A nanobody against bacterial phospho-2-dehydro-3-deoxyheptonate aldolase

The target, phospho-2-dehydro-3-deoxyheptonate aldolase: MWIGERTRQLDGAHIAFAEVIANPIGVKIGPTMTPELAVEYVERLDPHNKPGRLTLVSRLGNNKVRDLLPRIIEKVQATGHQVIWQCDPMHGNTHESSTGYKTRHFDRIVDEVQGFFEVHRALGTHPGGIHVEITGEDVTECLGGAQDISDSDLAGRYETACDPRLNTQQSLELAFLVAEMLRD

The starting nanobody, numbered sequentially along its chain: QVQLVESGGGLVQAGGSLRLSCAASGFTFSPELMAWYRQAPGKEREWVAAIARDPSVPRYADSVKGRFTISRDNAKNTVYLQMNSLKPEDTAVYYCNVITITRRNILPYYWGQGTQVTVSA

Predicted structure:
């Protein structure tokens, strides 16, 4: 079960429902999340301190991840809860192209992933994965990558009804970059 | 559960060769990338090489290009590292890892125990 940023109120039906479920639970962390509120979610949603029950998924934007994420991790880590950390480099990097398409630039997606790994390395904590939107198709929904998809190229094969997705080449390119970023 | 078992390490003279293997089992999704890393004493773990599933496209760290060859057997979910022209600075514990790609995730999975490679002068 996932709790979206727009529905995450402490007393909301989504939070209360998640508290009674023993399944793994994910919470999106946007740029307005304070470290103190993150701790409140962790304590309420993982009341028995069960390692790996709760996943926190940051979606901060490439320009804010290095500034905002360290304090959140430090405060949550100080509680003693053992959460899974993931990065959503997609939702914080969305904009409208000059041609009117909702899109994301591959370089910003990569930079947020890089920042996520850098923060975890500096703190000695574990980066638990990358939460992305991918298709196996050769779409033109996200800018950049090795294909150098431009604003004018987006119309070529823009097939999503929702959010712009990484195509096969972009997803593979990102996965190679993730492999290079791994440490332990 | 996913398990990674590295093998093929040992002691070898400078200029020699070794072939490492890593058998990967237990995944729900076929790994998109299989990769080798190494950690020398007193250093951070570093990436050595990675190879995609289909097409089997390899990539290498600059320090090993031309000397090491990564390959994989997709039917066995096994990745290999052929190490030629070994140098004392190649001495390290070698680890494999796998990365799965789904519609919603890129997940680096597990470190095995590693296999020791020692290159004597």
């Amino acid at each position: 079960m996932w709790i979206g940023e727009r529905t995450r109120q402490l007393d909301g039906a989504h939070i209360a429902f998640a508290e009674v479920i023993a399944n793994p639970i994910g919470v999106k962390i946007g740029p307005t999340m304070t470290p103190e509120l993150a701790v409140e979610y962790v304590e309420r949603l993982d009341p028995h301190n069960k390692p790996g029950r709760l996943t926190l998924v940051s979606r901060l934007g490439n320009n804010k991840v290095r500034d905002l994420l360290p304090r959140i991790i430090e405060k949550v880590q100080a509680t003693g809860h053992q959460v899974i950390w993931q990065c959503d480099p997609m939702h914080g990097n969305t904009h409208e192209s000059s041609t009117g398409y909702k899109t994301r630039h591959f370089d910003r997606i990569v930079d947020e992933v890089q920042g996520f790994f850098e923060v975890h390395r500096a703190l000695g904590t574990h980066p638990g994965g990358i939460h992305v939107e991918i298709t196996g198709e050769d779409v033109t929904e996200c800018l950049g990558g090795a294909q150098d998809i431009s604003d004018s190229d987006l119309a070529g094969r823009y097939e999503t009804a929702c959010d712009p997705r990484l195509n096969t080449q972009q997803s593979l390119e990102l996965a190679f970059l993730v492999a290079e970023m791994l440490r332990d | 559960q996913v398990q990674l078992v590295e093998s093929g390490g040992g002691l070898v003279q400078a200029g020699g060769s070794l072939r490492l293997s890593c058998a990967a089992s237990g995944f729900t999704f076929s790994p998109e990338l299989m990769a080798w890393y190494r950690q020398a004493p007193g250093k951070e773990r570093e990436w050595v090489a990675a190879i995609a599933r289909d097409p089997s496209v390899p990539r290498y760290a600059d320090s090993v290009k031309g000397r090491f060859t990564i390959s994989r057997d997709n039917a066995k979910n096994t990745v290999y590292l052929q190490m030629n022209s070994l140098k004392p600075e190649d001495t390290a514990v070698y680890y494999c890892n796998v990365i799965t790609i789904t519609r919603r995730n890129i997940l680096p999975y597990y470190w095995g125990q590693g296999t020791q490679v020692t290159v004597s002068a």

All structures and outcomes described here are model predictions, not experimental measurements.

1. The first mutant is P108->L in CDR3, where the proline rests against target L182. Predicted binding is improved, and this becomes the running best. The leucine only grazes target G128 and G129, but the pose shifts and CDR3 slips by a residue: binder N105 and L107 now make the backbone hydrogen bonds to target V132 and I130. Binder R103 loses its backbone bond to target I134, which binder I101 now touches. Removing the rigid proline probably lets the loop settle differently.

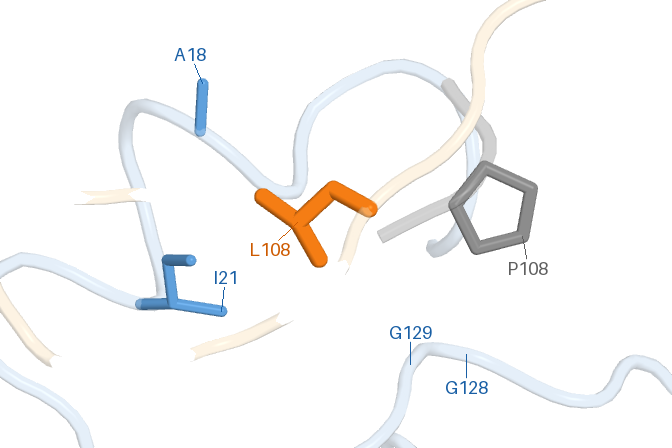
P108->L near target G128 and G129, with the old binder laid onto the new pose, the old side chain gray, the new one orange and target residues blue. Dashes in these pictures mark polar contacts in a single prediction; the text counts only contacts that most of the models share.

2. T100->Q changes a CDR3 residue with no stable target contact. The mutation is predicted to be neutral and is not kept. Glutamine makes no lasting contact either, so this position probably contributes little directly. Elsewhere, binder E44 comes near the like-charged target D184.

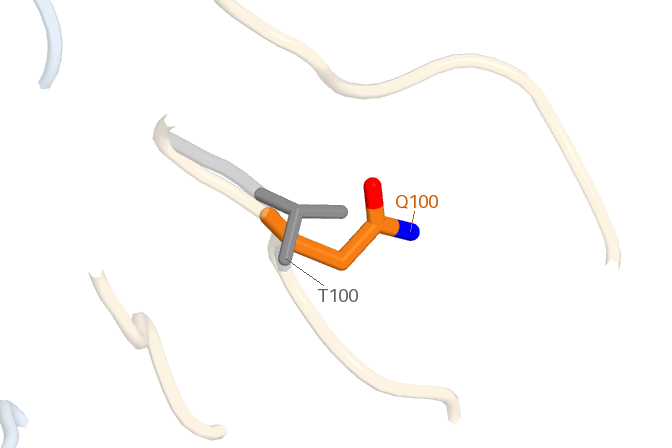
T100->Q, with no target residue close enough to draw.

3. N105->G removes a CDR3 side chain that touches target V132, at a position also paired with V132 through the backbone. Predicted binding is essentially unchanged, so N105 stays. Glycine keeps the hydrogen bond, which suggests that the main chain matters more here than the side chain.

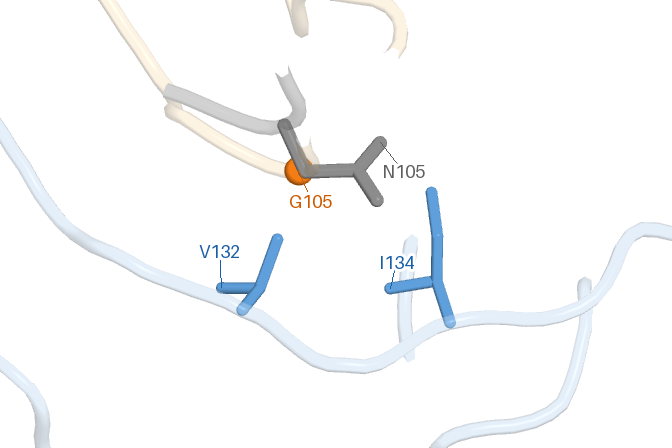
N105->G beside target V132 and I134.

4. A52->I enlarges a CDR2 alanine that lies against target F176. Predicted binding is greatly reduced, and the mutant is dropped. Isoleucine reaches target L172 as well as F176, and binder L33 picks up target A179. These added contacts do not explain the loss, though a branched side chain may fit awkwardly in so close an approach.

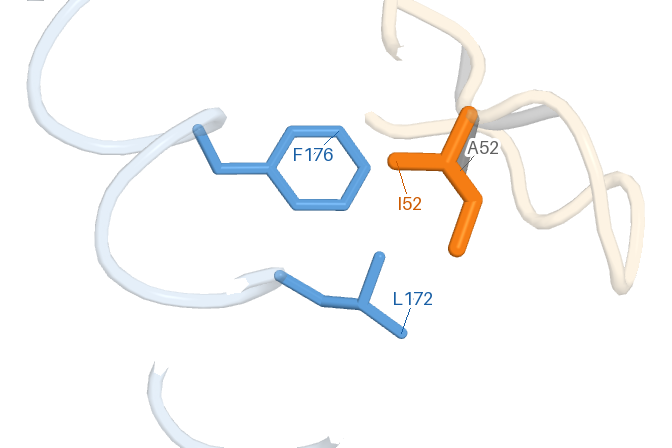
A52->I with target L172 and F176.

5. N97->S + T102->I + L107->E alters CDR3. N97 brushes target L182, T102 has no steady partner, and L107 bonds to the backbone of target I130 while touching I130 and V178. The combination is predicted to be strongly deleterious and is set aside. The model cannot place this mutant reliably. A carboxylate among hydrophobic side chains is a plausible cause, but L107->E is not tested alone.

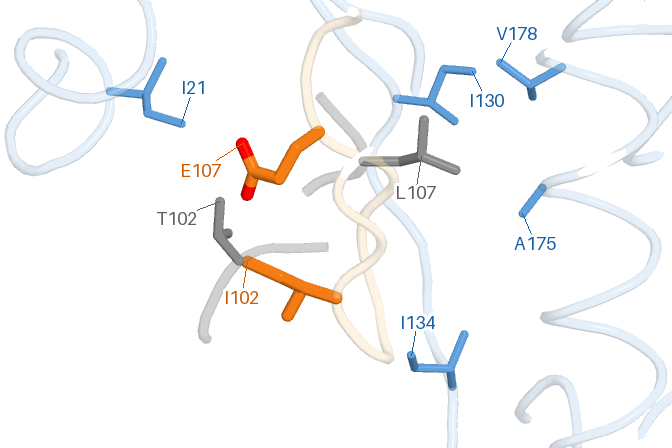
L107->E and T102->I laid onto the earlier pose, near target I130, I134, A175 and V178.

6. A52->E returns to the alanine facing target F176. Predicted binding is sharply reduced, and A52 stays. No dependable complex emerges. With both a hydrophobic and a charged replacement faring badly, the simplest inference is that this position needs to be small.

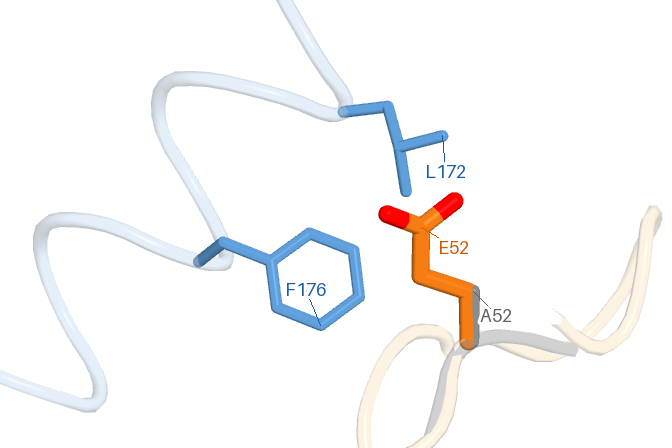
A52->E laid onto the earlier pose, beside target L172 and F176.

7. L33->Y replaces the CDR1 leucine that also contacts target F176. This is predicted to be highly deleterious, so it is not carried forward. The binding mode becomes uncertain, perhaps because an aromatic ring is too bulky to sit against the target helix here.

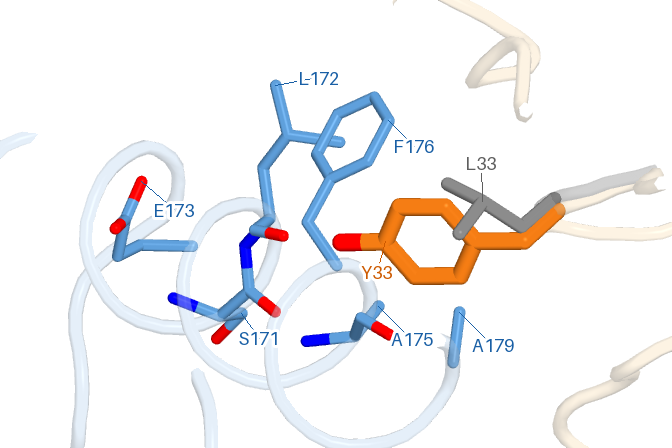
L33->Y laid onto the earlier pose, near target L172, A175, F176 and A179.

8. I51->Y changes a CDR2 residue with only a glancing contact to target F176. Predicted binding is much reduced, and the running best stands. The mutant has no reliable placement, and so slight a contact does not account for that. This position usually points into a nanobody's core, so tyrosine may distort CDR2 from within.

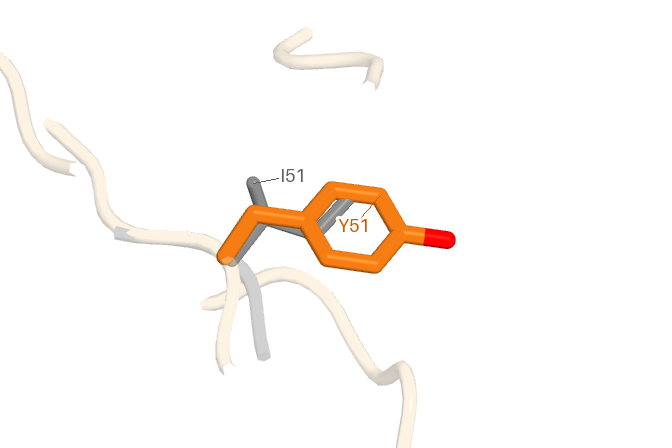
I51->Y laid onto the earlier pose, with no target residue close enough to draw.

9. The next mutant is R59->N + I101->E + Y109->F. R59 in CDR2 touches target F176, and I101 touches target I134. Y109 in CDR3 nestles among target F117, P127, G129, V178 and L182, hydrogen bonding to the backbone of P127 and G129. Predicted binding is severely reduced, and the set is discarded. The model finds no convincing complex. A shorter residue at F176, a charge beside I134 and the missing tyrosine hydroxyl could each contribute.

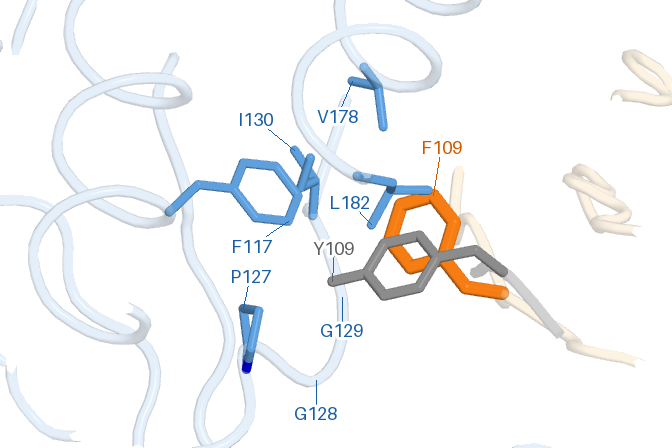
Y109->F laid onto the earlier pose, among target F117, P127, G129, V178 and L182.

10. I99->W + I106->M + Y109->T changes the CDR3 isoleucine lying across target V178, A179 and L182, the one touching target H131, and the tyrosine in the F117 pocket. Together they are predicted to be strongly deleterious, and none is kept. The pose is again uncertain. Tryptophan may crowd the helix while threonine underfills the pocket, but the effects cannot be separated.

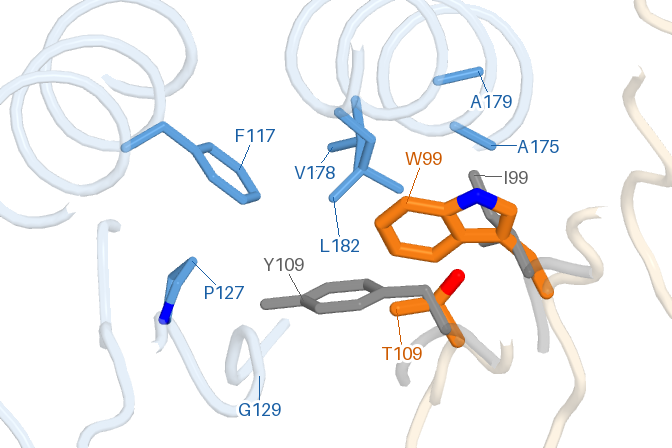
Y109->T and I99->W laid onto the earlier pose, near target F117, P127, V178, A179 and L182.

11. In I101->A + R104->F + N105->Q, I101 starts against target I134, R104 has no stable partner, and N105 pairs with target V132. Predicted binding is reduced, so the running best is retained. Glutamine keeps the V132 contacts and adds a hydrogen bond to the I134 backbone, while A101 and F104 make no steady contact. Binder L107 trades target V178 for V132, and binder R45 leaves target D184. The lost hydrophobic contacts may outweigh the new bond.

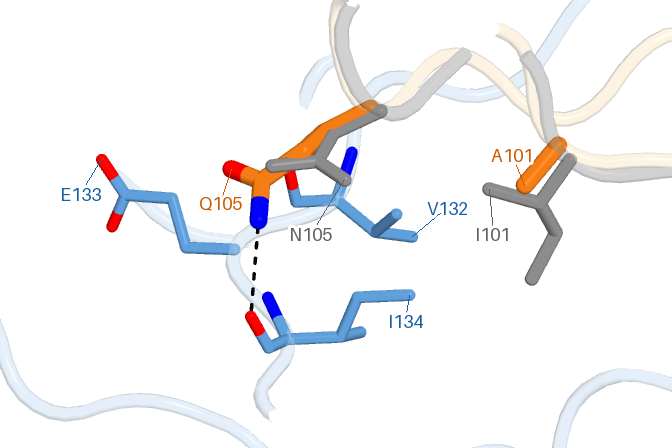
N105->Q and I101->A along target V132, E133 and I134.

12. Y109->N changes only the tyrosine held between target F117, the P127 loop, V178 and L182. Predicted binding is drastically reduced, and the mutation is rejected. No trustworthy pose remains. A small amide probably cannot replace the broad ring in this largely hydrophobic pocket, even though it can form hydrogen bonds.

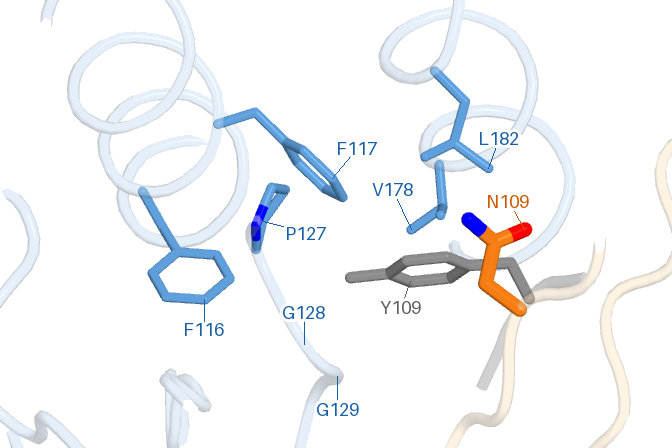
Y109->N laid onto the earlier pose, among target F117, P127, G129, V178 and L182.

13. P58->T + I101->L + Y109->W combines a CDR2 proline that has no steady contact, the isoleucine on target I134 and the pocket tyrosine. The set is predicted to be beneficial and becomes the running best. Tryptophan gives up the tyrosine's hydrogen bonds but extends its contacts to target G128 and I130. L101 still touches I134, and T58 stays clear. As the pose shifts, binder V57 reaches target F176, and binder L107 stops packing against target I130 and V178. Better filling of the pocket is an attractive explanation, although no mutation is isolated.

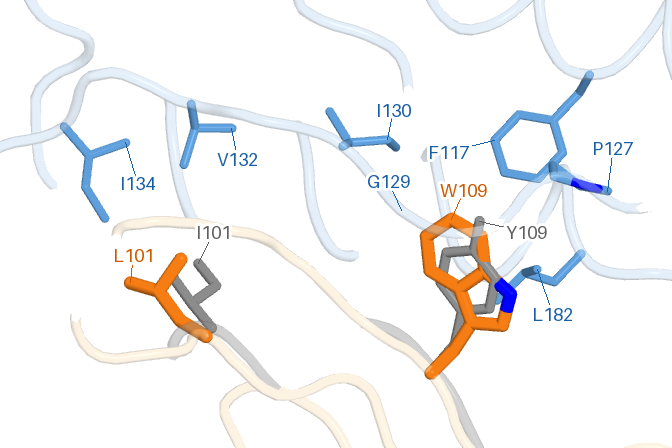
Y109->W and I101->L with target F117, P127, I130, I134 and L182.

14. R59->I + R104->L + W109->Y replaces the arginine on target F176, the arginine skimming target W2 and the new pocket tryptophan. Predicted binding is greatly reduced, and the mutant is abandoned. It cannot be placed with confidence. Tyrosine supported a defined pose earlier, so suspicion also falls on the arginine replacements, particularly R59->I at the interface.

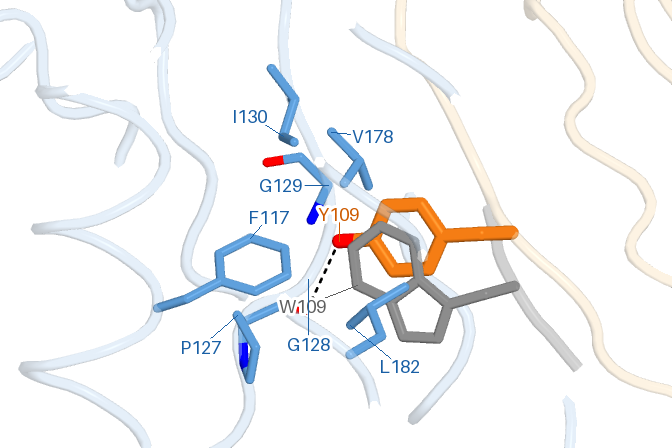
W109->Y among target F117, P127, G129, I130, V178 and L182.

15. L33->F + L101->I + R104->V changes the leucines on target F176 and I134, along with the arginine near target W2. The combination is predicted to be deleterious and is not adopted. F33 spreads over target L172, A175 and F176, I101 keeps I134, and V104 has no steady contact. In the shifted pose, binder A52 loses F176 and binder R45 loses target D184. The ring may displace its neighbors, consistent with L33->Y, though the other mutations could share the cost.

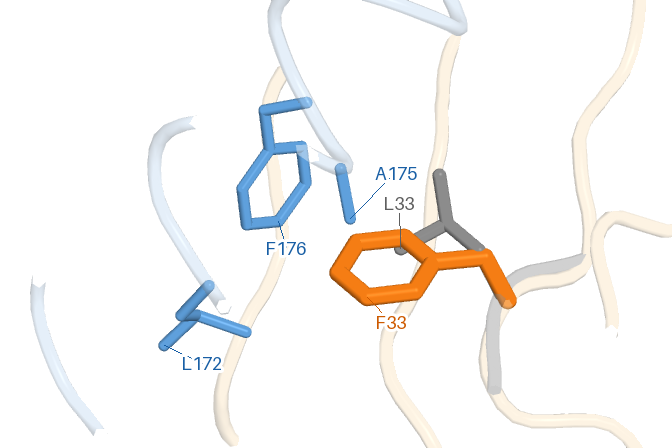
L33->F with target L172, A175 and F176, the old binder laid onto the new pose.

16. I99->L changes the branching of the residue lying on target V178, A179 and L182. Predicted binding is about the same, and I99 stays. The pose shifts, with leucine touching target A175 and V178, binder L33 gaining A175 and binder L107 regaining V178. One set of hydrophobic contacts seems to substitute for another.

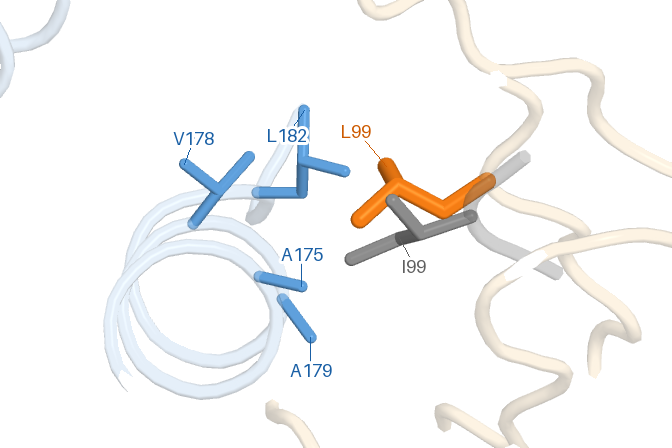
I99->L against target A175, V178, A179 and L182.

The best design overall is mutant 13, carrying P58->T + I101->L + P108->L + Y109->W. Its predicted binding is greatly improved over the start, and its interface is modelled with confidence.

Its sequence: QVQLVESGGGLVQAGGSLRLSCAASGFTFSPELMAWYRQAPGKEREWVAAIARDPSVTRYADSVKGRFTISRDNAKNTVYLQMNSLKPEDTAVYYCNVITLTRRNILLWYWGQGTQVTVSA

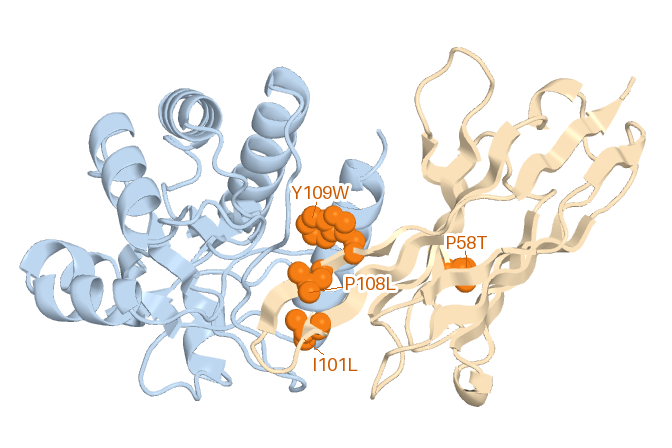
The final complex, with the target pale blue, the binder pale orange and the side chains that differ from the start as orange spheres.

The predictions favor a CDR3 that pairs with the target backbone, binder N105 with target V132 and binder L107 with target I130, and leucine over proline at binder position 108. The side chain at 105 appears dispensable. Binder position 109 wants a large aromatic, tryptophan in the best design, for the pocket lined by target F117, P127 to I130, V178 and L182. Medium aliphatic side chains suit binder position 99, against target V178, and 101, against target I134.

Target F176 is surrounded by binder L33, A50, A52, V57 and R59, and the predictions favor keeping leucine at 33 and alanine at 52. The framework completes the modelled interface: binder Y37 bonds to the backbone of target A179, binder W47 and W111 touch target E180 and L182, and binder E44 forms salt bridges with target R121 and R183.

The changes to avoid are bulk or charge at binder position 52, tyrosine at 33 or 51, and a small polar residue at 109. Acids at 101 or 107 and replacements of R59 also look unfavorable, though they appear only in combinations.